Client: The target is IlvM, the small subunit of bacterial acetolactate synthase II: MIHSLKLTVQQRPEVIERVLRVTRHRGFTVTQMQMRMNDDTSLSLDMEVDSERAIELLSNQLNKLIDVTQCMVLLPLNLQQQKVHA

The starting antibody Fv is: VH: EVQLVESGGGLVQPGGSLRLSCAASGFTFSSYYMHWVRQAPGKGLEWVASILAKYGVTSYADSVKGRFTISADTSKNTAYLQMNSLRAEDTAVYYCARNLFHNLDYWGQGTLVTVSS VL: DIQMTQSPSSLSASVGDRVTITCRASQSIDDYLAWYQQKPGKAPKLLIYSASTLQSGVPSRFSGSRSGTDFTLTISSLQPEDFATYYCQQTLGPSGTFGQGTKVEIK

The predicted pose of the binder on its target:
């Protein structure tokens, strides 16, 4: 599955490297990424990742990082319309 | 050099069928969500359907569900929209567009579908 | 469902004018908002994504801003080629919801 994530992170040394290391370690391949600095000097990071694994394995781990203030998973519309249950 | 080229539009009677094509070039088509978005004459934009070809994931607007089928041929880098049981309200220009980070960053030029007696 | 209310529905302005178009979301969408320009007979073109980030190749006279659930597209000095219809789109979901459009006419 291809998943889109939006992260807001504090700008600290090695924060982006740590996000990417967690992403790889959880078995997700980054297919697209973009980053920009917000007005308050935090960073907005958009990522697309590819994996057969459940996205919660990545998003739960990213939310545990002290420098990650937000990690939002954007779901395809069809999952909402199909009322998919785990 | 991203390009999207739609084809297959035309005049069709109510209840008829038509198949649209969206030929993609300049990127790995199957790794992006691709969308069909339509615009009735003088009206705004309406999302119709989407596909992620790598995983065969599809979705449809309620207005077309059960009548339209989106599909892809990854060997031809092409998406398709099979439109059945066409109605007058399906008259529109149909665009295909590429999704990146949930934004439609590239659009084709569109193909006109007219459903009329 | 997230509703996008775009205003005004149309406006007339002279070349050189500052033009402002507003889009309001019915609930929080963070900065997941895109702006598109559509000229007559042509496909929409992405201008701005993530509320305020300019797409590559878009002139710097275009800018976007956010205040809560209110989003603004600004053209700092209107040019003849800016005569078009503008749409916002909430981009939180992959299919998004478009605003109804704002037609910008040059006097």
């Amino acid at each position: 599955m291809i998943h889109s994530l939006k992260l807001t992170v504090q700008q600290r040394p090695e924060v982006i490297e740590r996000v990417l290391r967690v992403t790889r370690h959880r078995g997700f391949t980054v297919t697209q990424m973009q980053m920009r600095m917000n007005d308050d000097t935090s960073l907005s990071l958009d990522m697309e990742v590819d994996s057969e694994r459940a996205i919660e394995l990545l998003s739960n781990q990213l939310n545990k990082l002290i420098d990650v203030t937000q990690c939002m998973v954007l779901l395809p519309l069809n999952l909402q319309q199909q009322k998919v249950h785990a | 050099e991203v390009q999207l080229v739609e084809s297959g539009g035309g005049l069709v009677q109510p209840g008829g069928s038509l198949r649209l094509s969206c030929a993609a070039s300049g990127f790995t088509f199957s790794s992006y969500y691709m969308h069909w978005v339509r615009q009735a004459p003088g009206k705004g934009l309406e999302w119709v359907a989407s596909i992620l070809a790598k995983y065969g994931v599809t979705s449809y607007a309620d207005s077309v569900k059960g009548r339209f089928t989106i599909s892809a041929d990854t060997s031809k880098n092409t998406a398709y929209l099979q439109m059945n049981s066409l109605r007058a309200e399906d008259t529109a220009v149909y665009y295909c567009a590429r999704n990146l980070f949930h934004n439609l960053d590239y659009w084709g030029q569109g193909t006109l579908v007219t459903v009329s007696s | 469902d997230i509703q996008m209310t775009q205003s005004p529905s149309s406006l007339s302005a002279s070349v050189g004018d500052r033009v402002t178009i507003t889009c309001r979301a019915s609930q929080s969408i963070d900065d997941y908002l895109a702006w598109y320009q559509q000229k007559p007979g042509k496909a929409p073109k992405l201008l701005i994504y993530s509320a305020s980030t300019l797409q590559s190749g878009v002139p710097s006279r275009f800018s976007g801003s956010r205040s809560g659930t209110d989003f603004t597209l600004t053209i700092s000095s209107l040019q003849p080629e800016d005569f078009a219809t503008y749409y916002c789109q909430q981009t939180l979901g992959p299919s998004g919801t478009f605003g109804q459009g704002t037609k910008v006419e040059i006097k």

Consultant: All structures and outcomes here are computed predictions, not measurements.

Client: Numbering each chain sequentially, what does heavy-chain Y55→K / light-chain S95→L do?

Consultant: Computed binding goes down. Heavy-chain Y55 lies against target M1 and D50 and hydrogen-bonds to both, while light-chain S95 only grazes target L77. The variant has no reliable placement, so blaming the lost tyrosine is an inference.

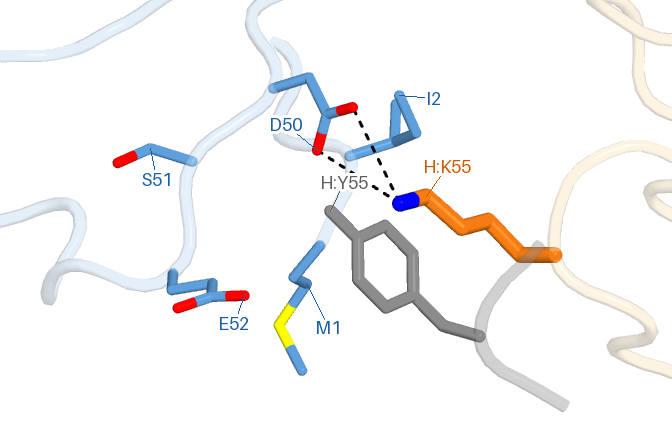
Heavy-chain Y55→K, old side chain gray and new orange, with target M1, I2 and D50 in blue. In every panel, a dashed line is a polar contact in that particular model; the text follows the consensus of the predictions, so the two can differ.

Client: What about heavy-chain K54→L / Y55→R?

Consultant: Predicted affinity decreases, so the starting design remains the current lead. Besides removing the tyrosine, this pair takes away the lysine that forms a salt bridge with target D50. Arginine could in principle replace that charge, but where it settles is uncertain.

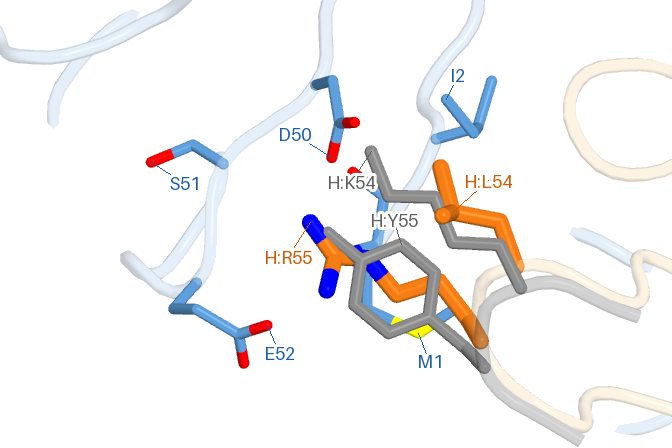
Heavy-chain K54→L / Y55→R, overlaid on the earlier pose near target M1, D50 and E52.

Client: And heavy-chain G56→M / light-chain Y32→L?

Consultant: Computed binding goes up, and this becomes the current lead. Light-chain L32 rests on target M72 and L74 as the tyrosine did, a hydrophobic patch that suits leucine. Heavy-chain position 56 has no stable target contact before or after, though heavy-chain S59 gains a hydrogen bond to the target's L77 backbone. The contacts don't reveal which substitution helps.

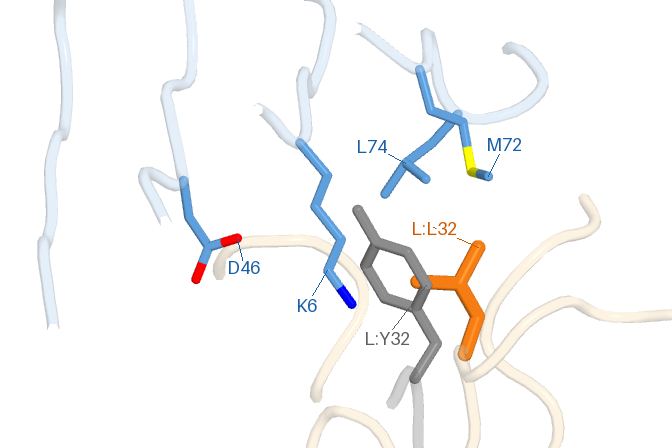
Light-chain Y32→L beside target M72 and L74.

Client: How does heavy-chain Y55→V / S59→Y fare?

Consultant: The predicted effect is strongly negative. Valine's side chain cannot reproduce tyrosine's hydrogen bond to target D50, and a bulky ring may not fit where serine bonds to the target's L77 backbone. With no dependable structure for the variant, both explanations are tentative.

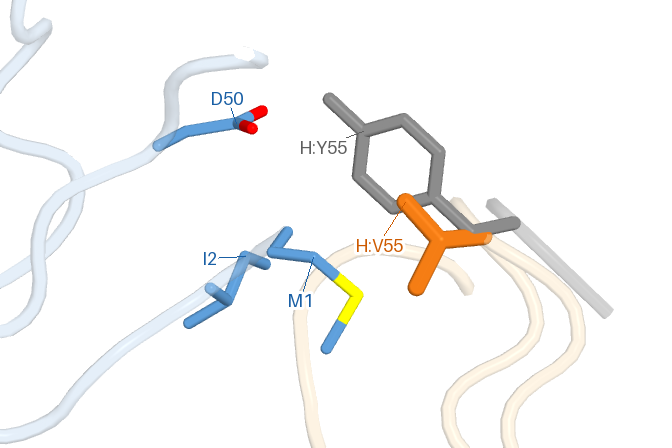
Heavy-chain Y55→V, superimposed on the earlier pose by target M1, I2 and D50.

Client: What happens with heavy-chain L52→D / L100→Q?

Consultant: Predicted affinity decreases sharply. In the current lead, these leucines sit against target I2 and Q32, respectively. Their replacements cannot be placed confidently, but both are polar, and burying aspartate's charge against isoleucine would probably be costly.

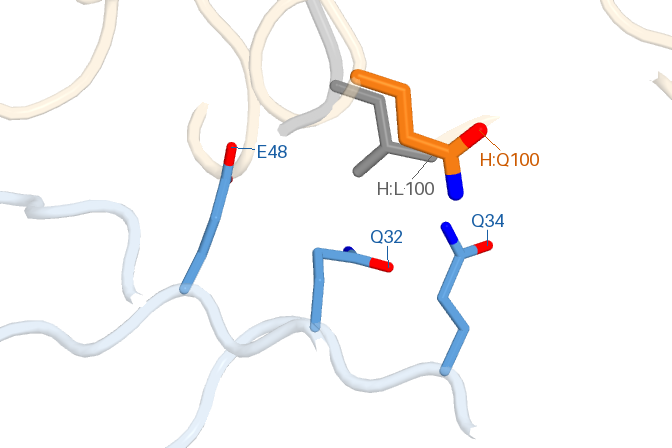
Heavy-chain L100→Q, overlaid on the earlier pose near target Q32, Q34 and E48.

Client: And heavy-chain H35→M / L100→M?

Consultant: Computed binding goes down a long way. Heavy-chain H35 only brushes target L77, while L100 meets target Q32. Methionine keeps position 100 hydrophobic, so leucine's shape may matter, or the histidine may support the binding loops. The modelled complex is too uncertain to decide.

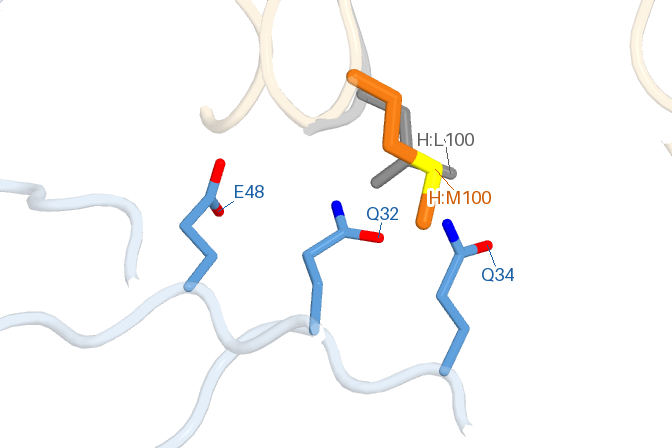
Heavy-chain L100→M with target Q32, Q34 and E48.

Client: What does light-chain G93→K / P94→Q give?

Consultant: Predicted affinity increases greatly, and both substitutions join the current lead. Previously, glycine hardly reached target L75 and L77, and proline leaned on L77. Now lysine lies against target L75, while glutamine contacts P76 and L77 and forms a backbone-to-backbone hydrogen bond with L75. Proline lacks a backbone NH, so replacing it may allow this pairing, although neither substitution is tested alone.

Elsewhere, heavy-chain Y33 gains contacts with target I2 and L79, including a hydrogen bond to the I2 backbone. Heavy-chain V57 loses its contact with target N78, and heavy-chain S59 its bond to target L77.

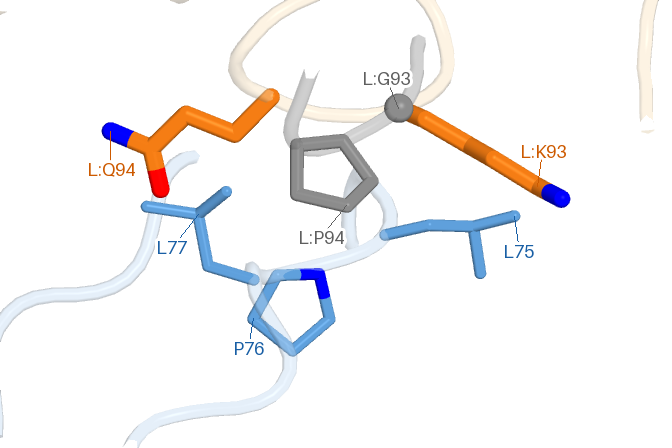
Light-chain G93→K / P94→Q along target L75, P76 and L77.

Client: How about heavy-chain K54→V / F101→D?

Consultant: There is a large negative predicted effect. Heavy-chain F101 covers target strand residues Q32 to Q34 and D46 to E48. Aspartate would remove that broad contact and bring negative charge near two acids, while valine gives up the salt bridge to target D50. These are likely costs, as no trustworthy arrangement emerges.

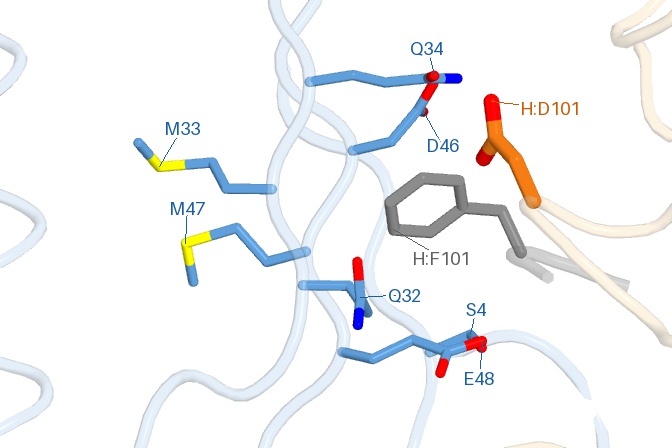
Heavy-chain F101→D, laid over the earlier pose among target Q32, Q34, D46 and E48.

Client: And heavy-chain Y55→F / light-chain Q94→R?

Consultant: Computed binding goes down steeply. Phenylalanine keeps the ring but lacks the hydroxyl for bonding to target D50. Arginine may also disturb glutamine's fit along target L75 to L77. The new geometry is unresolved, and either could be responsible.

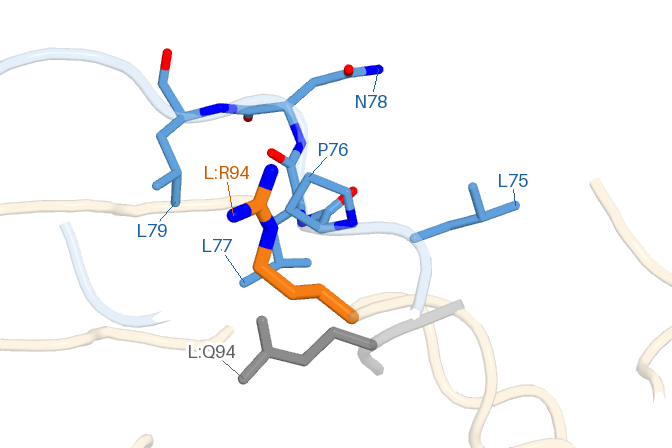
Light-chain Q94→R, superimposed on the earlier pose beside target L75 to L79.

Client: What comes of heavy-chain Y33→I / H102→R?

Consultant: Predicted affinity decreases markedly. Isoleucine retains tyrosine's contact with target L77 but loses I2 and L79, including the hydrogen bond to I2. Arginine keeps histidine's contact with target L74 and adds a bond to the L75 backbone. Neighbouring contacts also shift, with heavy-chain W47 and S59 leaving target L77. The losses appear to outweigh the gains.

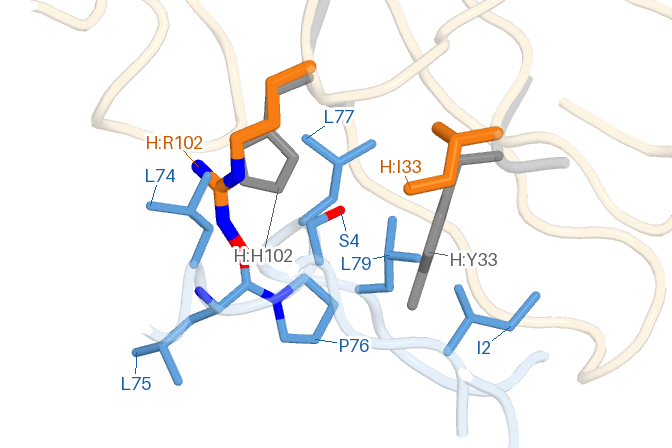
Heavy-chain Y33→I / H102→R with target I2, L74, L75, L77 and L79.

Client: What about heavy-chain Y55→L / light-chain D31→S?

Consultant: The predicted effect is heavily negative. Light-chain D31 forms a salt bridge with target K6 that neutral serine cannot make, and leucine lacks the ring and hydroxyl that tyrosine offers target M1 and D50. Both losses may count, though the variant's position is unclear.

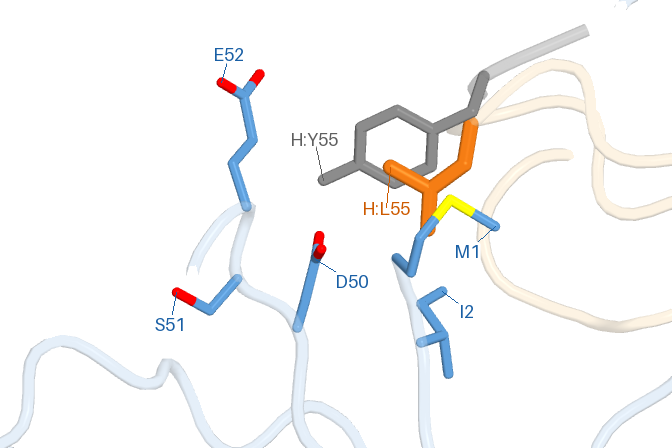
Heavy-chain Y55→L, overlaid on the earlier pose near target M1, I2 and D50.

Client: And heavy-chain T58→S / N99→L?

Consultant: Predicted affinity increases, and the current lead takes both substitutions. Serine preserves threonine's backbone pairing with target Q80 but drops its contact with Q82. Heavy-chain position 99 only skims target E48 either way. Light-chain Q94 gains a hydrogen bond to the target's L77 backbone, while heavy-chain Y33 loses touch with that residue. The benefit may be indirect, since the local contacts don't explain it.

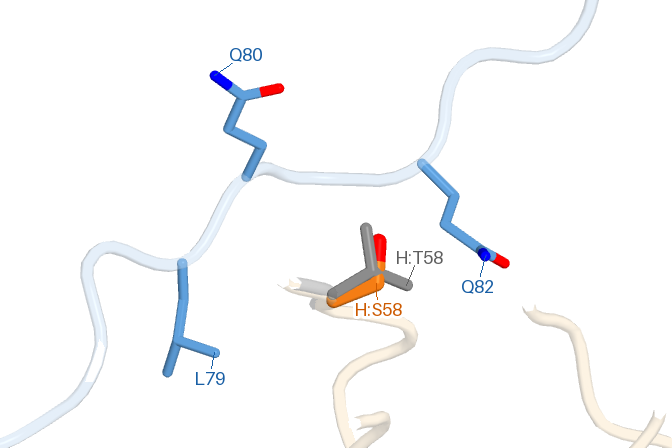
Heavy-chain T58→S beside target L79, Q80 and Q82.

Client: How does heavy-chain Y32→L / light-chain S95→Q compare?

Consultant: Computed binding is essentially unchanged, so the current lead stays. Leucine still touches target Q32 but loses tyrosine's hydrogen bond, and heavy-chain Y33 lets go of target I2. Glutamine meets target L77 more fully than serine did, which may compensate.

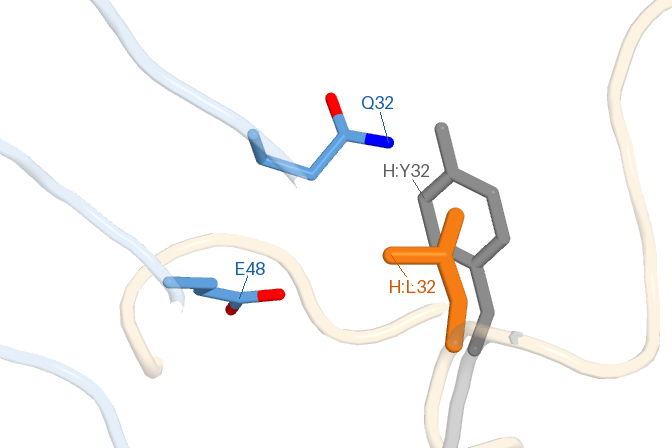
Heavy-chain Y32→L near target Q32 and E48.

Client: What does heavy-chain Y55→R / F101→L do?

Consultant: Predicted affinity decreases substantially. Arginine forms salt bridges with target D50 and E52 but gives up tyrosine's packing against M1 and D50. Leucine keeps much of phenylalanine's footprint, yet loses target M33 and the backbone hydrogen bond to E48. Among other shifts, light-chain Q94 loses its bond to target L77. Added charge pairing seemingly cannot make up for the two rings.

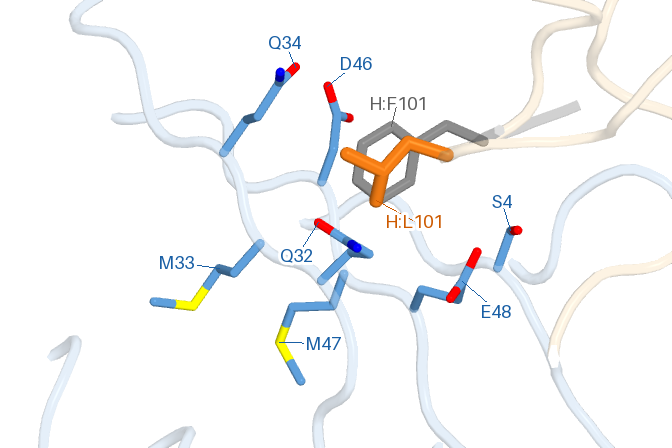
Heavy-chain F101→L among target Q32 to Q34 and D46 to E48.

Client: And heavy-chain S58→A / L100→F?

Consultant: The predicted effect is negative. Alanine keeps the backbone pairing with target Q80 and adds contact with Q82, while phenylalanine meets target Q32 as leucine did. Despite some gains elsewhere, heavy-chain F101 loses its bond to target E48, heavy-chain S59 its contact with target L77, and light-chain T53 its packing against target R36. The larger ring may be displacing neighbours.

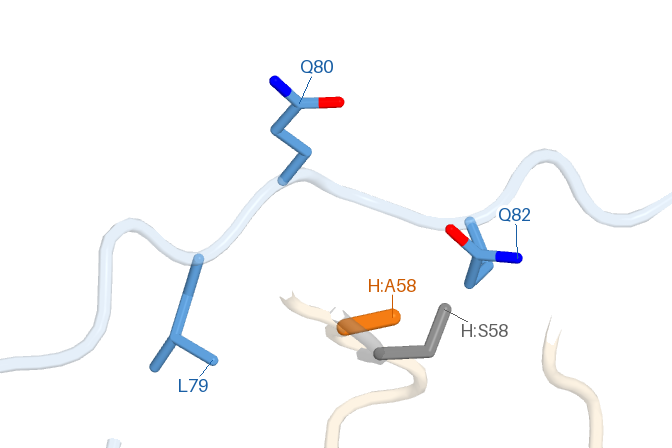
Heavy-chain S58→A with target L79, Q80 and Q82.

Client: Which design comes out best overall?

Consultant: The current lead, with predicted affinity far above the start. It carries heavy-chain G56→M / T58→S / N99→L and light-chain Y32→L / G93→K / P94→Q: VH: EVQLVESGGGLVQPGGSLRLSCAASGFTFSSYYMHWVRQAPGKGLEWVASILAKYMVSSYADSVKGRFTISADTSKNTAYLQMNSLRAEDTAVYYCARLLFHNLDYWGQGTLVTVSS VL: DIQMTQSPSSLSASVGDRVTITCRASQSIDDLLAWYQQKPGKAPKLLIYSASTLQSGVPSRFSGSRSGTDFTLTISSLQPEDFATYYCQQTLKQSGTFGQGTKVEIK

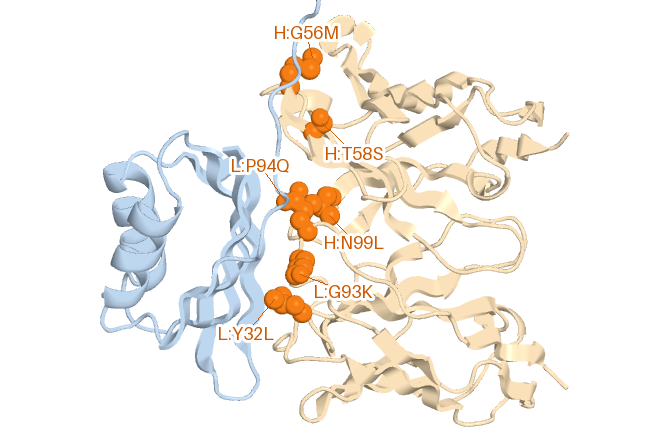
The final complex, target pale blue and binder pale orange, with side chains that differ from the start as orange spheres.

Client: What does this target want from a binder?

Consultant: Substitutions always come paired here, so single-position preferences are inferred. On the heavy chain, the predictions favor aromatics: F101 across the target's strands, Y55 at target M1 and D50, and Y33 at target I2 and L79. They also favor keeping leucine at heavy-chain 52 and 100, and the salt bridges from heavy-chain K54 to target D50 and light-chain D31 to target K6.

Leucine suffices at light-chain 32, against target M72 and L74. Along the target's L75 to Q82 loop, the favored design combines packing with backbone pairing, using light-chain L92, K93 and Q94 and heavy-chain M56, V57 and S58.

The predictions argue against replacing those heavy-chain aromatics, putting aspartate at heavy-chain 52 or 101, or trading close packing for an extra salt bridge or hydrogen bond.